A methionine in a helix of the antibiotic biosynthesis monooxygenase from Solirubrobacterales lay against both the framework and the binding loops of the starting nanobody. Around it spread a largely hydrophobic site made of helices and adjoining loops.

Target sequence, possibly one domain of the protein: MSVRTAVTMTLDKDDLDEVVGIFTTFIKDVQEKDYGVLTYHYFVDDGDRPVIHVFEEYESSKAHLDHFANIDMQAVARLMELVTLSEPHYYGEPSVDEQELLKGFGNVHYHRPLISIEEPATR

Starting nanobody: EVQLVESGGGLVQTGGSLRLSCTASGSITIFSLMGWYRQVPGTQYELVAGIFSAGNTGYEDSVKGRFTISRDNAKNTLYLQMNSLKPEDTGMYYCAGIRFTGGRSSWGQGTQVTVSS

Predicted structure:
């Protein structure tokens, strides 16, 4: 069962270039070694106080946990000096291990599947 | 607010070992990431070793294979086993707990590690 997470980040505009550099490193690492990551997307609102929206999709709960096993912790620690995270949103069926991981993120909003397409349309 | 207190620093010869401990006044599971930072001469702090709440660990390249971070949630204690110590490992070592949301990060007062030639 695939799982999805969403979080937003707020930051000082003067730090945006450094934060994008950190995201570039995460994207490179994901593409090279995180084989269970299905999507890993960053979007930014325009304005004097940027808000970054982060959407991630993993093929399974295990793939989600493996991403944290692979992530550059020094880069994460630096990122947390520069940004403030919103409360995360989790979409799927959380495993016990995922729930333990996410306790460190504060109050997590869990959303169970309701209805979905089974497969994309083919041309 | 969780308080963190480091211990286990000291003077050791090159090639020696030390084990640092960081005892918390409350549950360490509230931290997304716990780690050991060191301040090298010249005032720059660096994350030497980190551990996520789920148990995943990470290390600065210069200490990989020599240092091991671990924790005991029942004792609310974080450890750093430091083997094959080198003079460049000399510095003040700080235990830190980082919360991604929902509160302030916590830092200990530091413990000095000195590695003699």
């Amino acid at each position: 069962m695939s799982v999805r997470t969403a979080v937003t980040m707020t930051l000082d505009k003067d730090d945006l270039d450094e934060v994008v550099g950190i995201f570039t490193t995460f994207i490179k690492d994901v593409q090279e070694k995180d084989y269970g990551v299905l999507t890993y997307h960053y979007f930014v609102d325009d304005g004097d106080r940027p808000v970054i929206h982060v959407f991630e999709e993993y093929e399974s709960s295990k793939a989600h946990l493996d991403h944290f096993a692979n992530i550059d912790m020094q880069a994460v620690a630096r990122l947390m000096e520069l940004v403030t995270l919103s409360e995360p949103h989790y979409y799927g069926e959380p495993s016990v291990d995922e729930q333990e991981l996410l306790k460190g993120f504060g109050n997590v909003h869990y959303h169970r599947p309701l209805i979905s397409i089974e497969e994309p349309a083919t041309r | 607010e969780v308080q963190l207190v480091e211990s286990g620093g000291g003077l050791v010869q090159t090639g020696g070992s030390l084990r640092l401990s960081c005892t918390a006044s409350g549950s360490i599971t509230i931290f997304s990431l716990m780690g050991w930072y060191r301040q090298v001469p010249g005032t720059q702090y660096e994350l030497v070793a980190g551990i996520f709440s789920a148990g995943n660990t990470g290390y600065e390249d210069s200490v990989k294979g020599r240092f091991t971070i671990s924790r005991d949630n029942a004792k609310n204690t974080l450890y750093l086993q430091m083997n094959s110590l080198k003079p460049e490992d000399t510095g003040m070592y700080y235990c830190a707990g980082i919360r991604f949301t929902g509160g302030r990060s916590s830092w200990g007062q530091g413990t000095q590690v000195t590695v003699s030639s």

Numbering runs sequentially along each chain, without an antibody scheme. All structures and outcomes here were computed, and none has been tested experimentally.

That methionine, Met73, met the nanobody's Leu33 in CDR1, Leu47 in the framework and Phe52 in CDR2. CDR2 also reached target Leu101, while CDR3 covered target Met80, Leu85 and Phe105. Each mutant was built on the best design so far, the baseline.

The first mutant combined Asn56Phe in CDR2 with Ile98Lys in CDR3 and gave a predicted gain. Asn56 had only brushed the target, whereas the phenyl ring settled against its Leu65, Phe68 and Ala69, a nonpolar patch that plausibly suited a ring better than an amide. Lys98 kept isoleucine's contact with target Met80 but lost Ala77. Both substitutions were carried forward, their separate effects unknown.

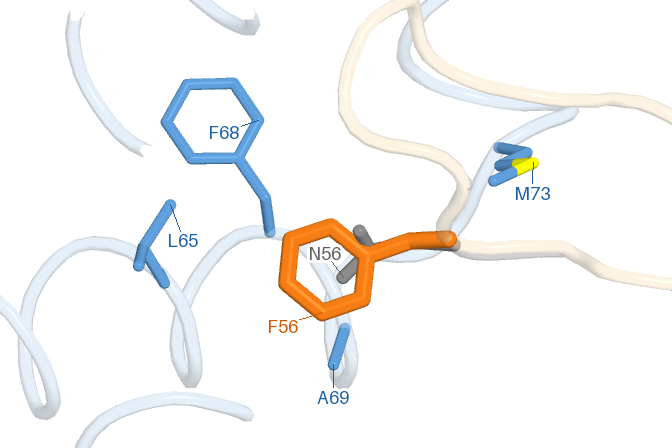
Asn56Phe beside target Leu65, Phe68, Ala69 and Met73, with the old side chain gray, the new one orange and target residues blue. Only one of the repeated predictions is pictured each time, with dashes for its possible hydrogen bonds; a bond that most other predictions lack is treated as absent in the text.

With Ile51Met and Ala54His, both in CDR2, predicted affinity was essentially unchanged. Position 51 stayed at the fringe of target Met73. His54 kept alanine's contact with target Leu101 and added Glu100, but the neighbouring Ser53 lost its packing against that leucine, perhaps cancelling any benefit. The baseline stood.

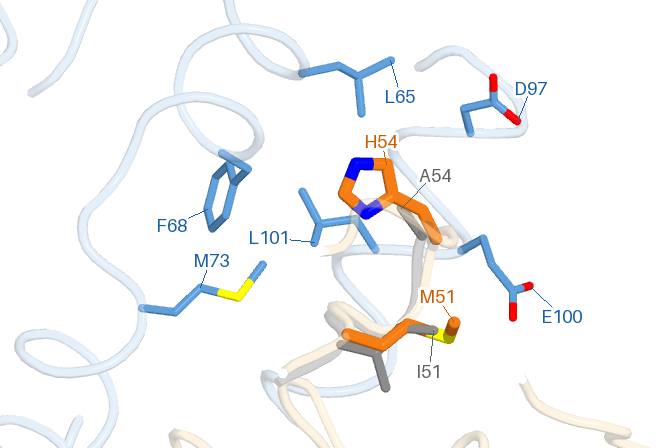
Ala54His and Ile51Met with target Met73, Glu100 and Leu101.

Thr101Leu and Gly102Ser in CDR3 ranked lower and were dropped. The threonine had touched target Leu85 and hydrogen bonded to the backbone of Phe105. Leucine, lacking a hydroxyl, gave up that bond and lay against target Glu87, Phe105 and Gly106, while Ser102 remained peripheral. The nanobody's Leu33 and Lys98 also left target Met80, so the cost may have extended beyond the substituted positions.

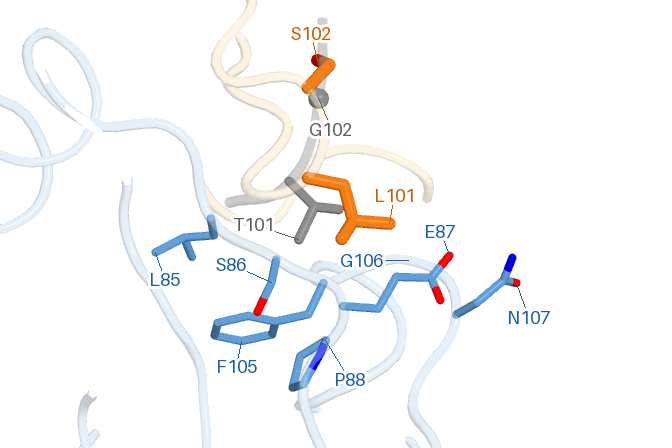
Thr101Leu and Gly102Ser near target Leu85, Glu87, Phe105 and Gly106.

Next came Ala54Lys and Thr57Leu in CDR2, and the modelled interface deteriorated. Lys54 formed a salt bridge with target Glu100 in place of alanine's contact with Leu101, and Leu57 lost threonine's faint touch on target Met73. Surface salt bridges often barely repay the cost of shedding water, which may be why this one did not rescue the pair. Neither was kept.

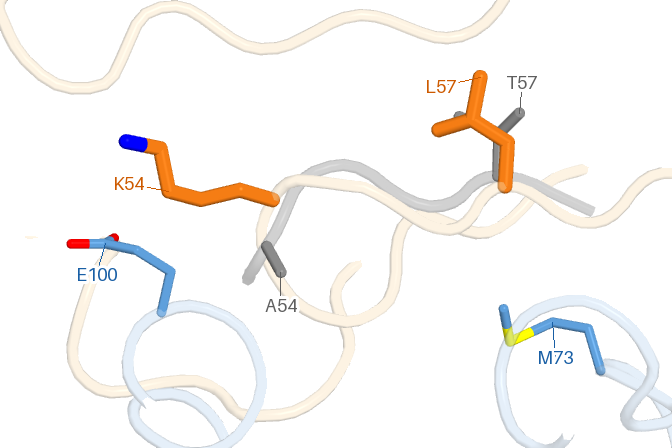
Ala54Lys and Thr57Leu with target Met73 and Glu100, the old binder laid onto the new pose.

Phe52Leu in CDR2, together with Lys98Met in CDR3, was predicted to strengthen binding. The smaller Leu52 retained target Phe68 and Met73 but let go of Ile71 and Leu101. Met98 lay against target Ala77 where lysine had met Met80, and Ser32 in CDR1 regained a hydrogen bond to the target's Gly104 backbone. Removing a charge from a nonpolar surface may have helped, though the contacts alone did not explain the gain. This became the baseline.

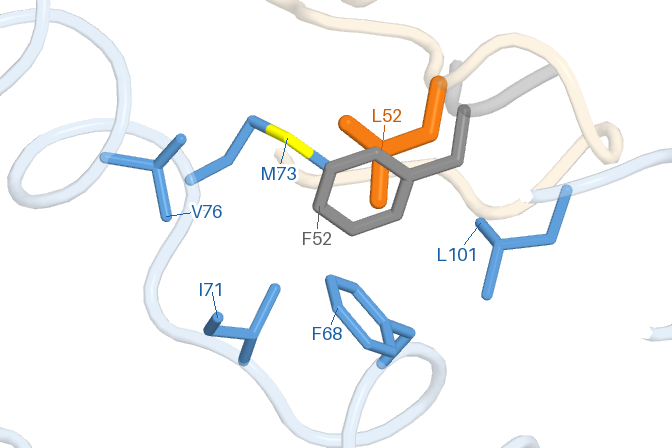
Phe52Leu among target Phe68, Ile71, Met73, Val76 and Leu101.

Ser32Asn in CDR1 and Phe56Tyr in CDR2 brought a predicted loss. Asn32 made the same contacts with target Gly104 as serine had. Tyr56 stayed against target Phe68 and Ala69 and traded packing against Leu65 for a hydrogen bond to its backbone, while the nanobody's Leu52 slipped off Phe68. These modest changes did not identify a culprit, and the mutant was set aside.

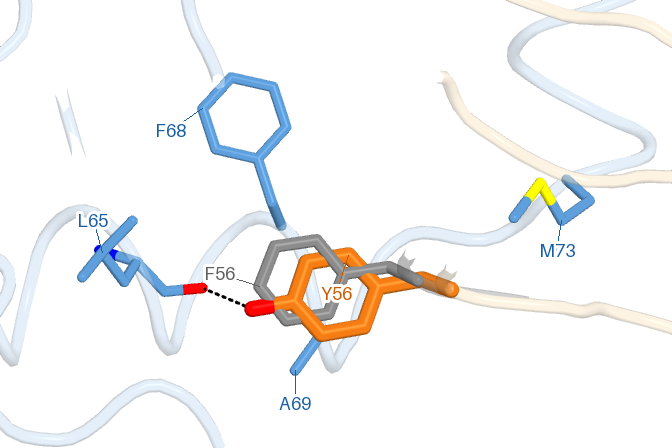
Phe56Tyr beside target Leu65, Phe68, Ala69 and Met73.

Predicted affinity decreased with the CDR2 pair Phe56Leu and Gly58Asp, so the baseline held. Leu56 reached target Phe68 and Leu101 but lost the ring's contacts with Leu65 and Ala69. Asp58 gained packing and a hydrogen bond at target Met73, which glycine had only grazed, yet put its carboxylate near the target's Asp72. Charge repulsion could have contributed, as could the loss of the bond from Ser53 to the target's Leu101 backbone.

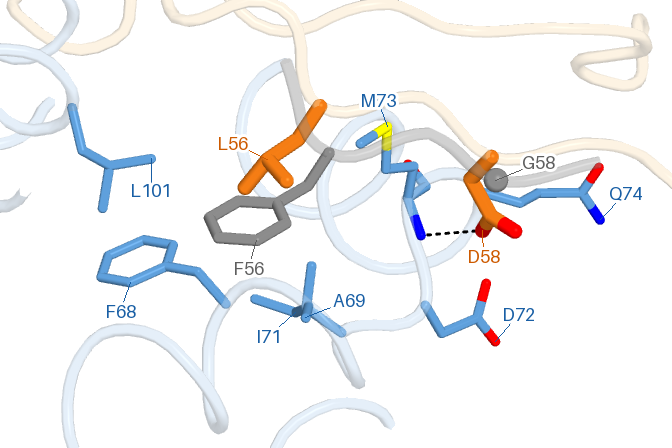
Phe56Leu and Gly58Asp with target Phe68, Ala69, Asp72, Met73 and Leu101.

The mutant carrying Ala54Gly in CDR2 and Gly102Ala in CDR3 ranked higher. Neither new residue gripped the target: Gly54 largely gave up alanine's contact with target Leu101, and Ala102 had no consistent partner. Elsewhere, however, the nanobody's Ser32 and Leu33 gained target Met80, and Ser53 bonded to the backbone of target Gly104. Moving a glycine from one loop to the other may have let the loops seat better. Both substitutions joined the baseline.

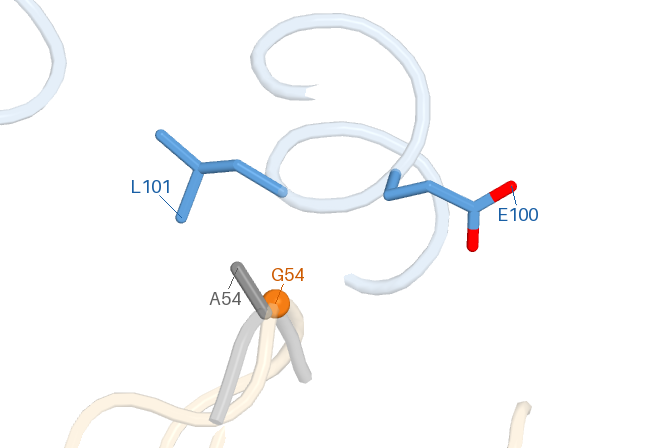
Ala54Gly next to target Glu100 and Leu101.

Ile30Phe in CDR1 with Gly54Leu in CDR2 was predicted to weaken binding and was discarded. Phe30 lost isoleucine's marginal contact with target Gly104. Leu54 reached well beyond glycine, to target Asp97, Glu100 and Leu101, but that set a greasy side chain against acidic ones. Meanwhile CDR1 withdrew from target Met73 and Met80, apparently a poor exchange.

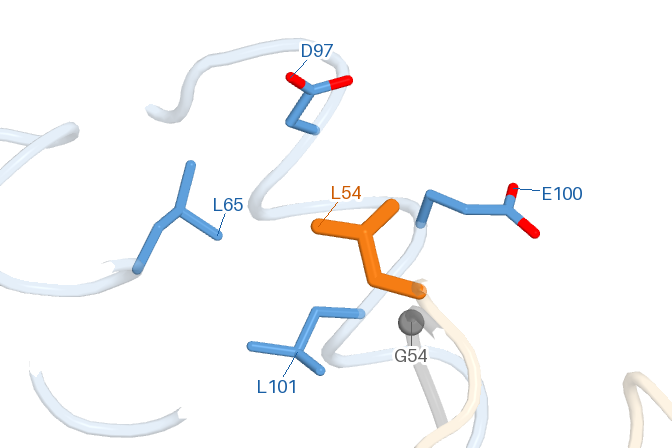
Gly54Leu against target Leu65, Asp97, Glu100 and Leu101.

A large predicted loss followed Ser53Asp and Thr57Trp in CDR2. The complex could no longer be modelled with confidence, so the new contacts were unknown. Ser53 had hydrogen bonded to the backbone of target Glu100, Leu101 and Gly104, and a carboxylate would be ill suited to facing backbone carbonyls. The bulk of tryptophan, where threonine had just skirted target Met73, could also have been responsible. Neither went forward.

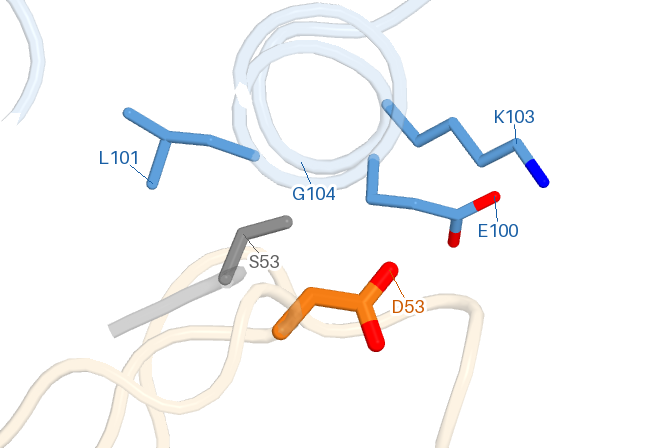
Ser53Asp near target Glu100, Leu101, Lys103 and Gly104.

Ser53Leu and Phe56Asn, also in CDR2, ranked far lower. Leu53 touched target Leu101 but could not reproduce serine's hydrogen bonds. Asn56 bonded to the backbone of target Ala69 and Ile71, abandoning the ring's contacts with Leu65, Phe68 and Leu101. The mutant thus seemed to have lost a polar anchor and a hydrophobic one together, and the baseline remained.

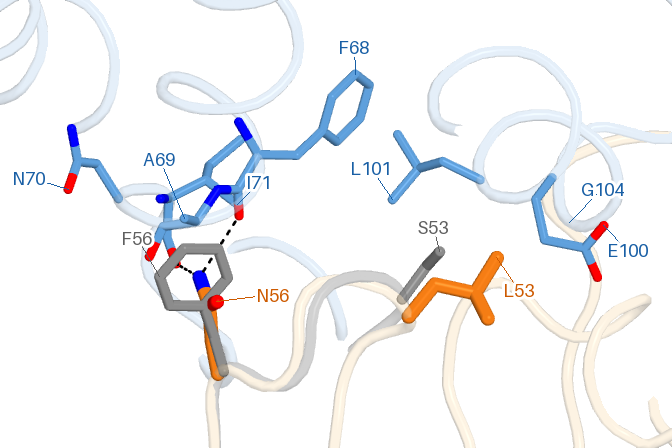
Phe56Asn and Ser53Leu with target Phe68, Ala69, Ile71, Leu101 and Gly104, the old binder laid onto the new pose.

When Phe56Tyr in CDR2 was paired with Thr101Val in CDR3, the modelled interface improved. Tyr56 kept target Leu65, Ala69 and Leu101, though not Phe68. Position 101, by now only loosely engaged, shifted its light contacts toward target Met80 and Val83. The nanobody's Ser32 gained target Phe105, and its Met98 gained Glu81. Because tyrosine had earlier been part of a loss, its effect evidently depended on its partner substitution or the surrounding loops. Both were adopted.

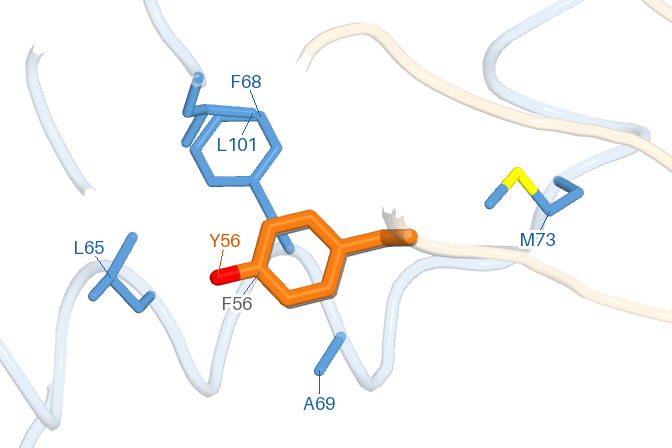
Phe56Tyr with target Leu65, Phe68, Ala69, Met73 and Leu101.

For Gly58Ala in CDR2 and Phe100His in CDR3, predicted affinity decreased. The nanobody's Phe100 had nestled among target Leu79, Met80, Val83, Leu85 and Phe105. Histidine preserved the backbone hydrogen bond with Leu85 but lost Leu79, Met80 and Val83, as might be expected of a smaller, more polar ring in a hydrophobic pocket. Ala58 made firmer contact with target Met73 than glycine had, but the pair was not retained.

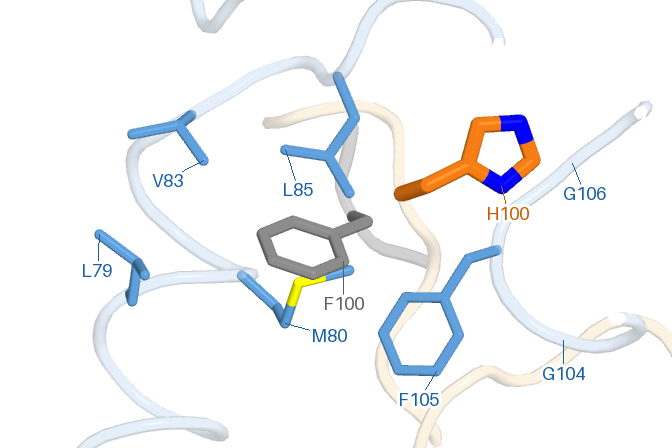
Phe100His among target Leu79, Met80, Val83, Leu85 and Phe105.

The modelled interface deteriorated sharply with Gly54Tyr and Gly58Val in CDR2. Where the glycines had hardly met the target, Tyr54 now pressed against its Leu65, Asp97 and Glu100, and Val58 against its Ala69. The whole nanobody shifted, and CDR1 lost contacts with target Ala77, Met80 and Phe105. The added bulk probably displaced it, and the baseline was kept.

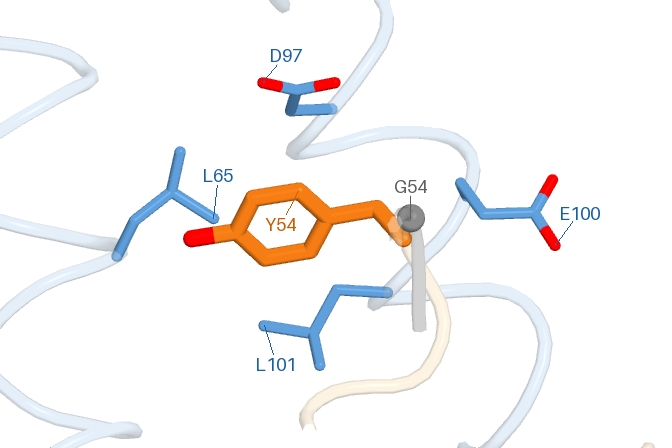
Gly54Tyr with target Leu65, Asp97, Glu100 and Leu101, the old binder laid onto the new pose.

Gly54Ala and Ala102Gly restored the starting residues in CDR2 and CDR3, and ranked lower. Ala54 recovered contact with target Leu101. In the current baseline, however, Ala102 lay against target Val83 and hydrogen bonded through its backbone to Val83 and Thr84, and glycine lost all of this, possibly through greater flexibility. CDR1 also left target Met80. The reversal was dropped, supporting the earlier pair without separating its members.

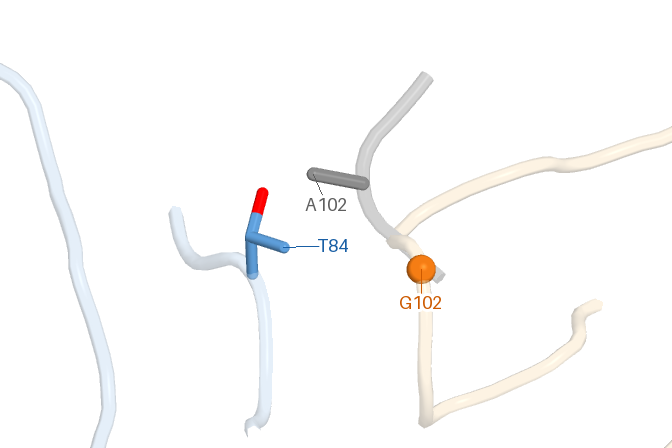
Ala102Gly beside target Thr84, the old binder laid onto the new pose.

Tyr56Ser in CDR2 and Ala102Asp in CDR3 were predicted to weaken binding greatly. Ser56 offered a hydrogen bond to the backbone of target Phe68 in place of the ring's contacts with Leu65, Ala69 and Leu101. Asp102 came away from target Val83 and Thr84, and Ser53 lost bonds to target Glu100 and Gly104. Both loops appeared to have loosened, and neither substitution was kept.

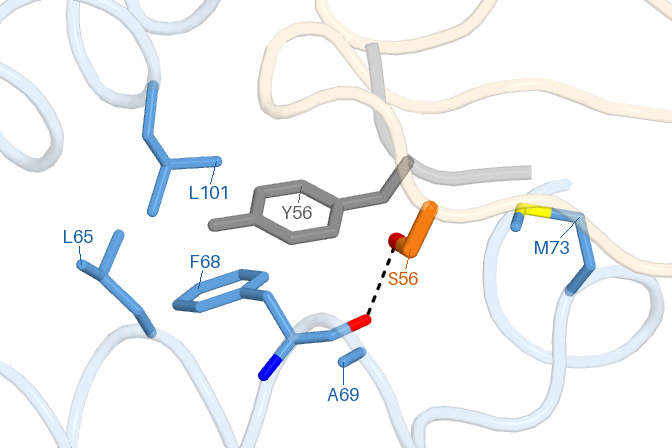
Tyr56Ser near target Leu65, Phe68, Ala69, Met73 and Leu101.

Gly54Glu with Tyr56Leu in CDR2 produced a large predicted loss. Glu54 gained no firm contact over glycine and brought an acid into the neighbourhood of target Glu100. Leu56 held only target Ala69, losing Leu65 and Leu101, while Ser53 lost its bonds to target Leu101 and Gly104. Again, an aliphatic side chain seemed a poor stand-in for the ring. The baseline was unchanged.

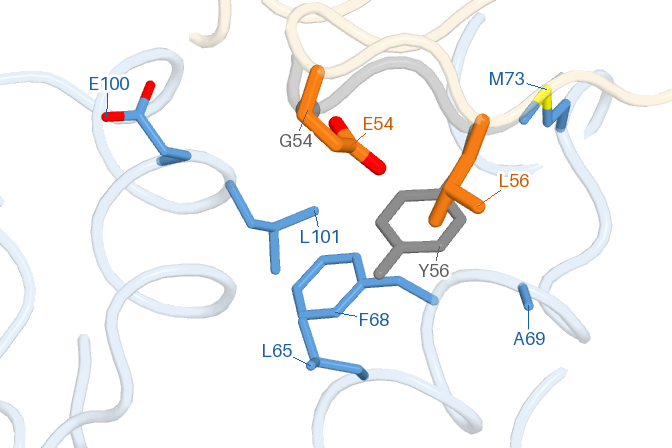
Tyr56Leu and Gly54Glu with target Leu65, Ala69, Glu100 and Leu101.

The best design overall was therefore the baseline established by Phe56Tyr and Thr101Val. It ranked far higher than the start, had a confidently modelled interface, and carried Phe52Leu, Ala54Gly, Asn56Tyr, Ile98Met, Thr101Val and Gly102Ala.

Final nanobody: EVQLVESGGGLVQTGGSLRLSCTASGSITIFSLMGWYRQVPGTQYELVAGILSGGYTGYEDSVKGRFTISRDNAKNTLYLQMNSLKPEDTGMYYCAGMRFVAGRSSWGQGTQVTVSS

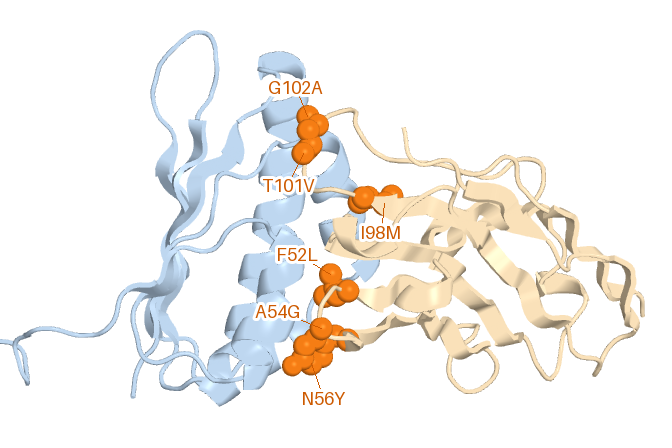
The final complex, with the target pale blue, the binder pale orange and side chains that differ from the start as orange spheres.

The predictions favored hydrophobic coverage of this target, secured by hydrogen bonds to its backbone, although paired substitutions left each position's share an inference. The binder did best with an aromatic ring at 56 against target Leu65, Ala69 and Leu101, and phenylalanine at 100 in the pocket lined by target Met80, Leu85 and Phe105. Its Leu47 and Leu52 covered target Met73, while Leu33 and Met98 covered Met80. Small residues suited the close approaches: serine at 53 and 32 to bond with the target backbone around Gly104, alanine at 102 beside target Val83, and glycine at 54 and 58.

The predictions argued against replacing the binder's Ser53, losing the ring at 56, making position 100 more polar, or placing acids near target Asp72 and Glu100. Larger residues at binder positions 54 and 58 often added local contacts but never yielded a predicted gain, and are best avoided where they pull CDR1 off the target's methionines.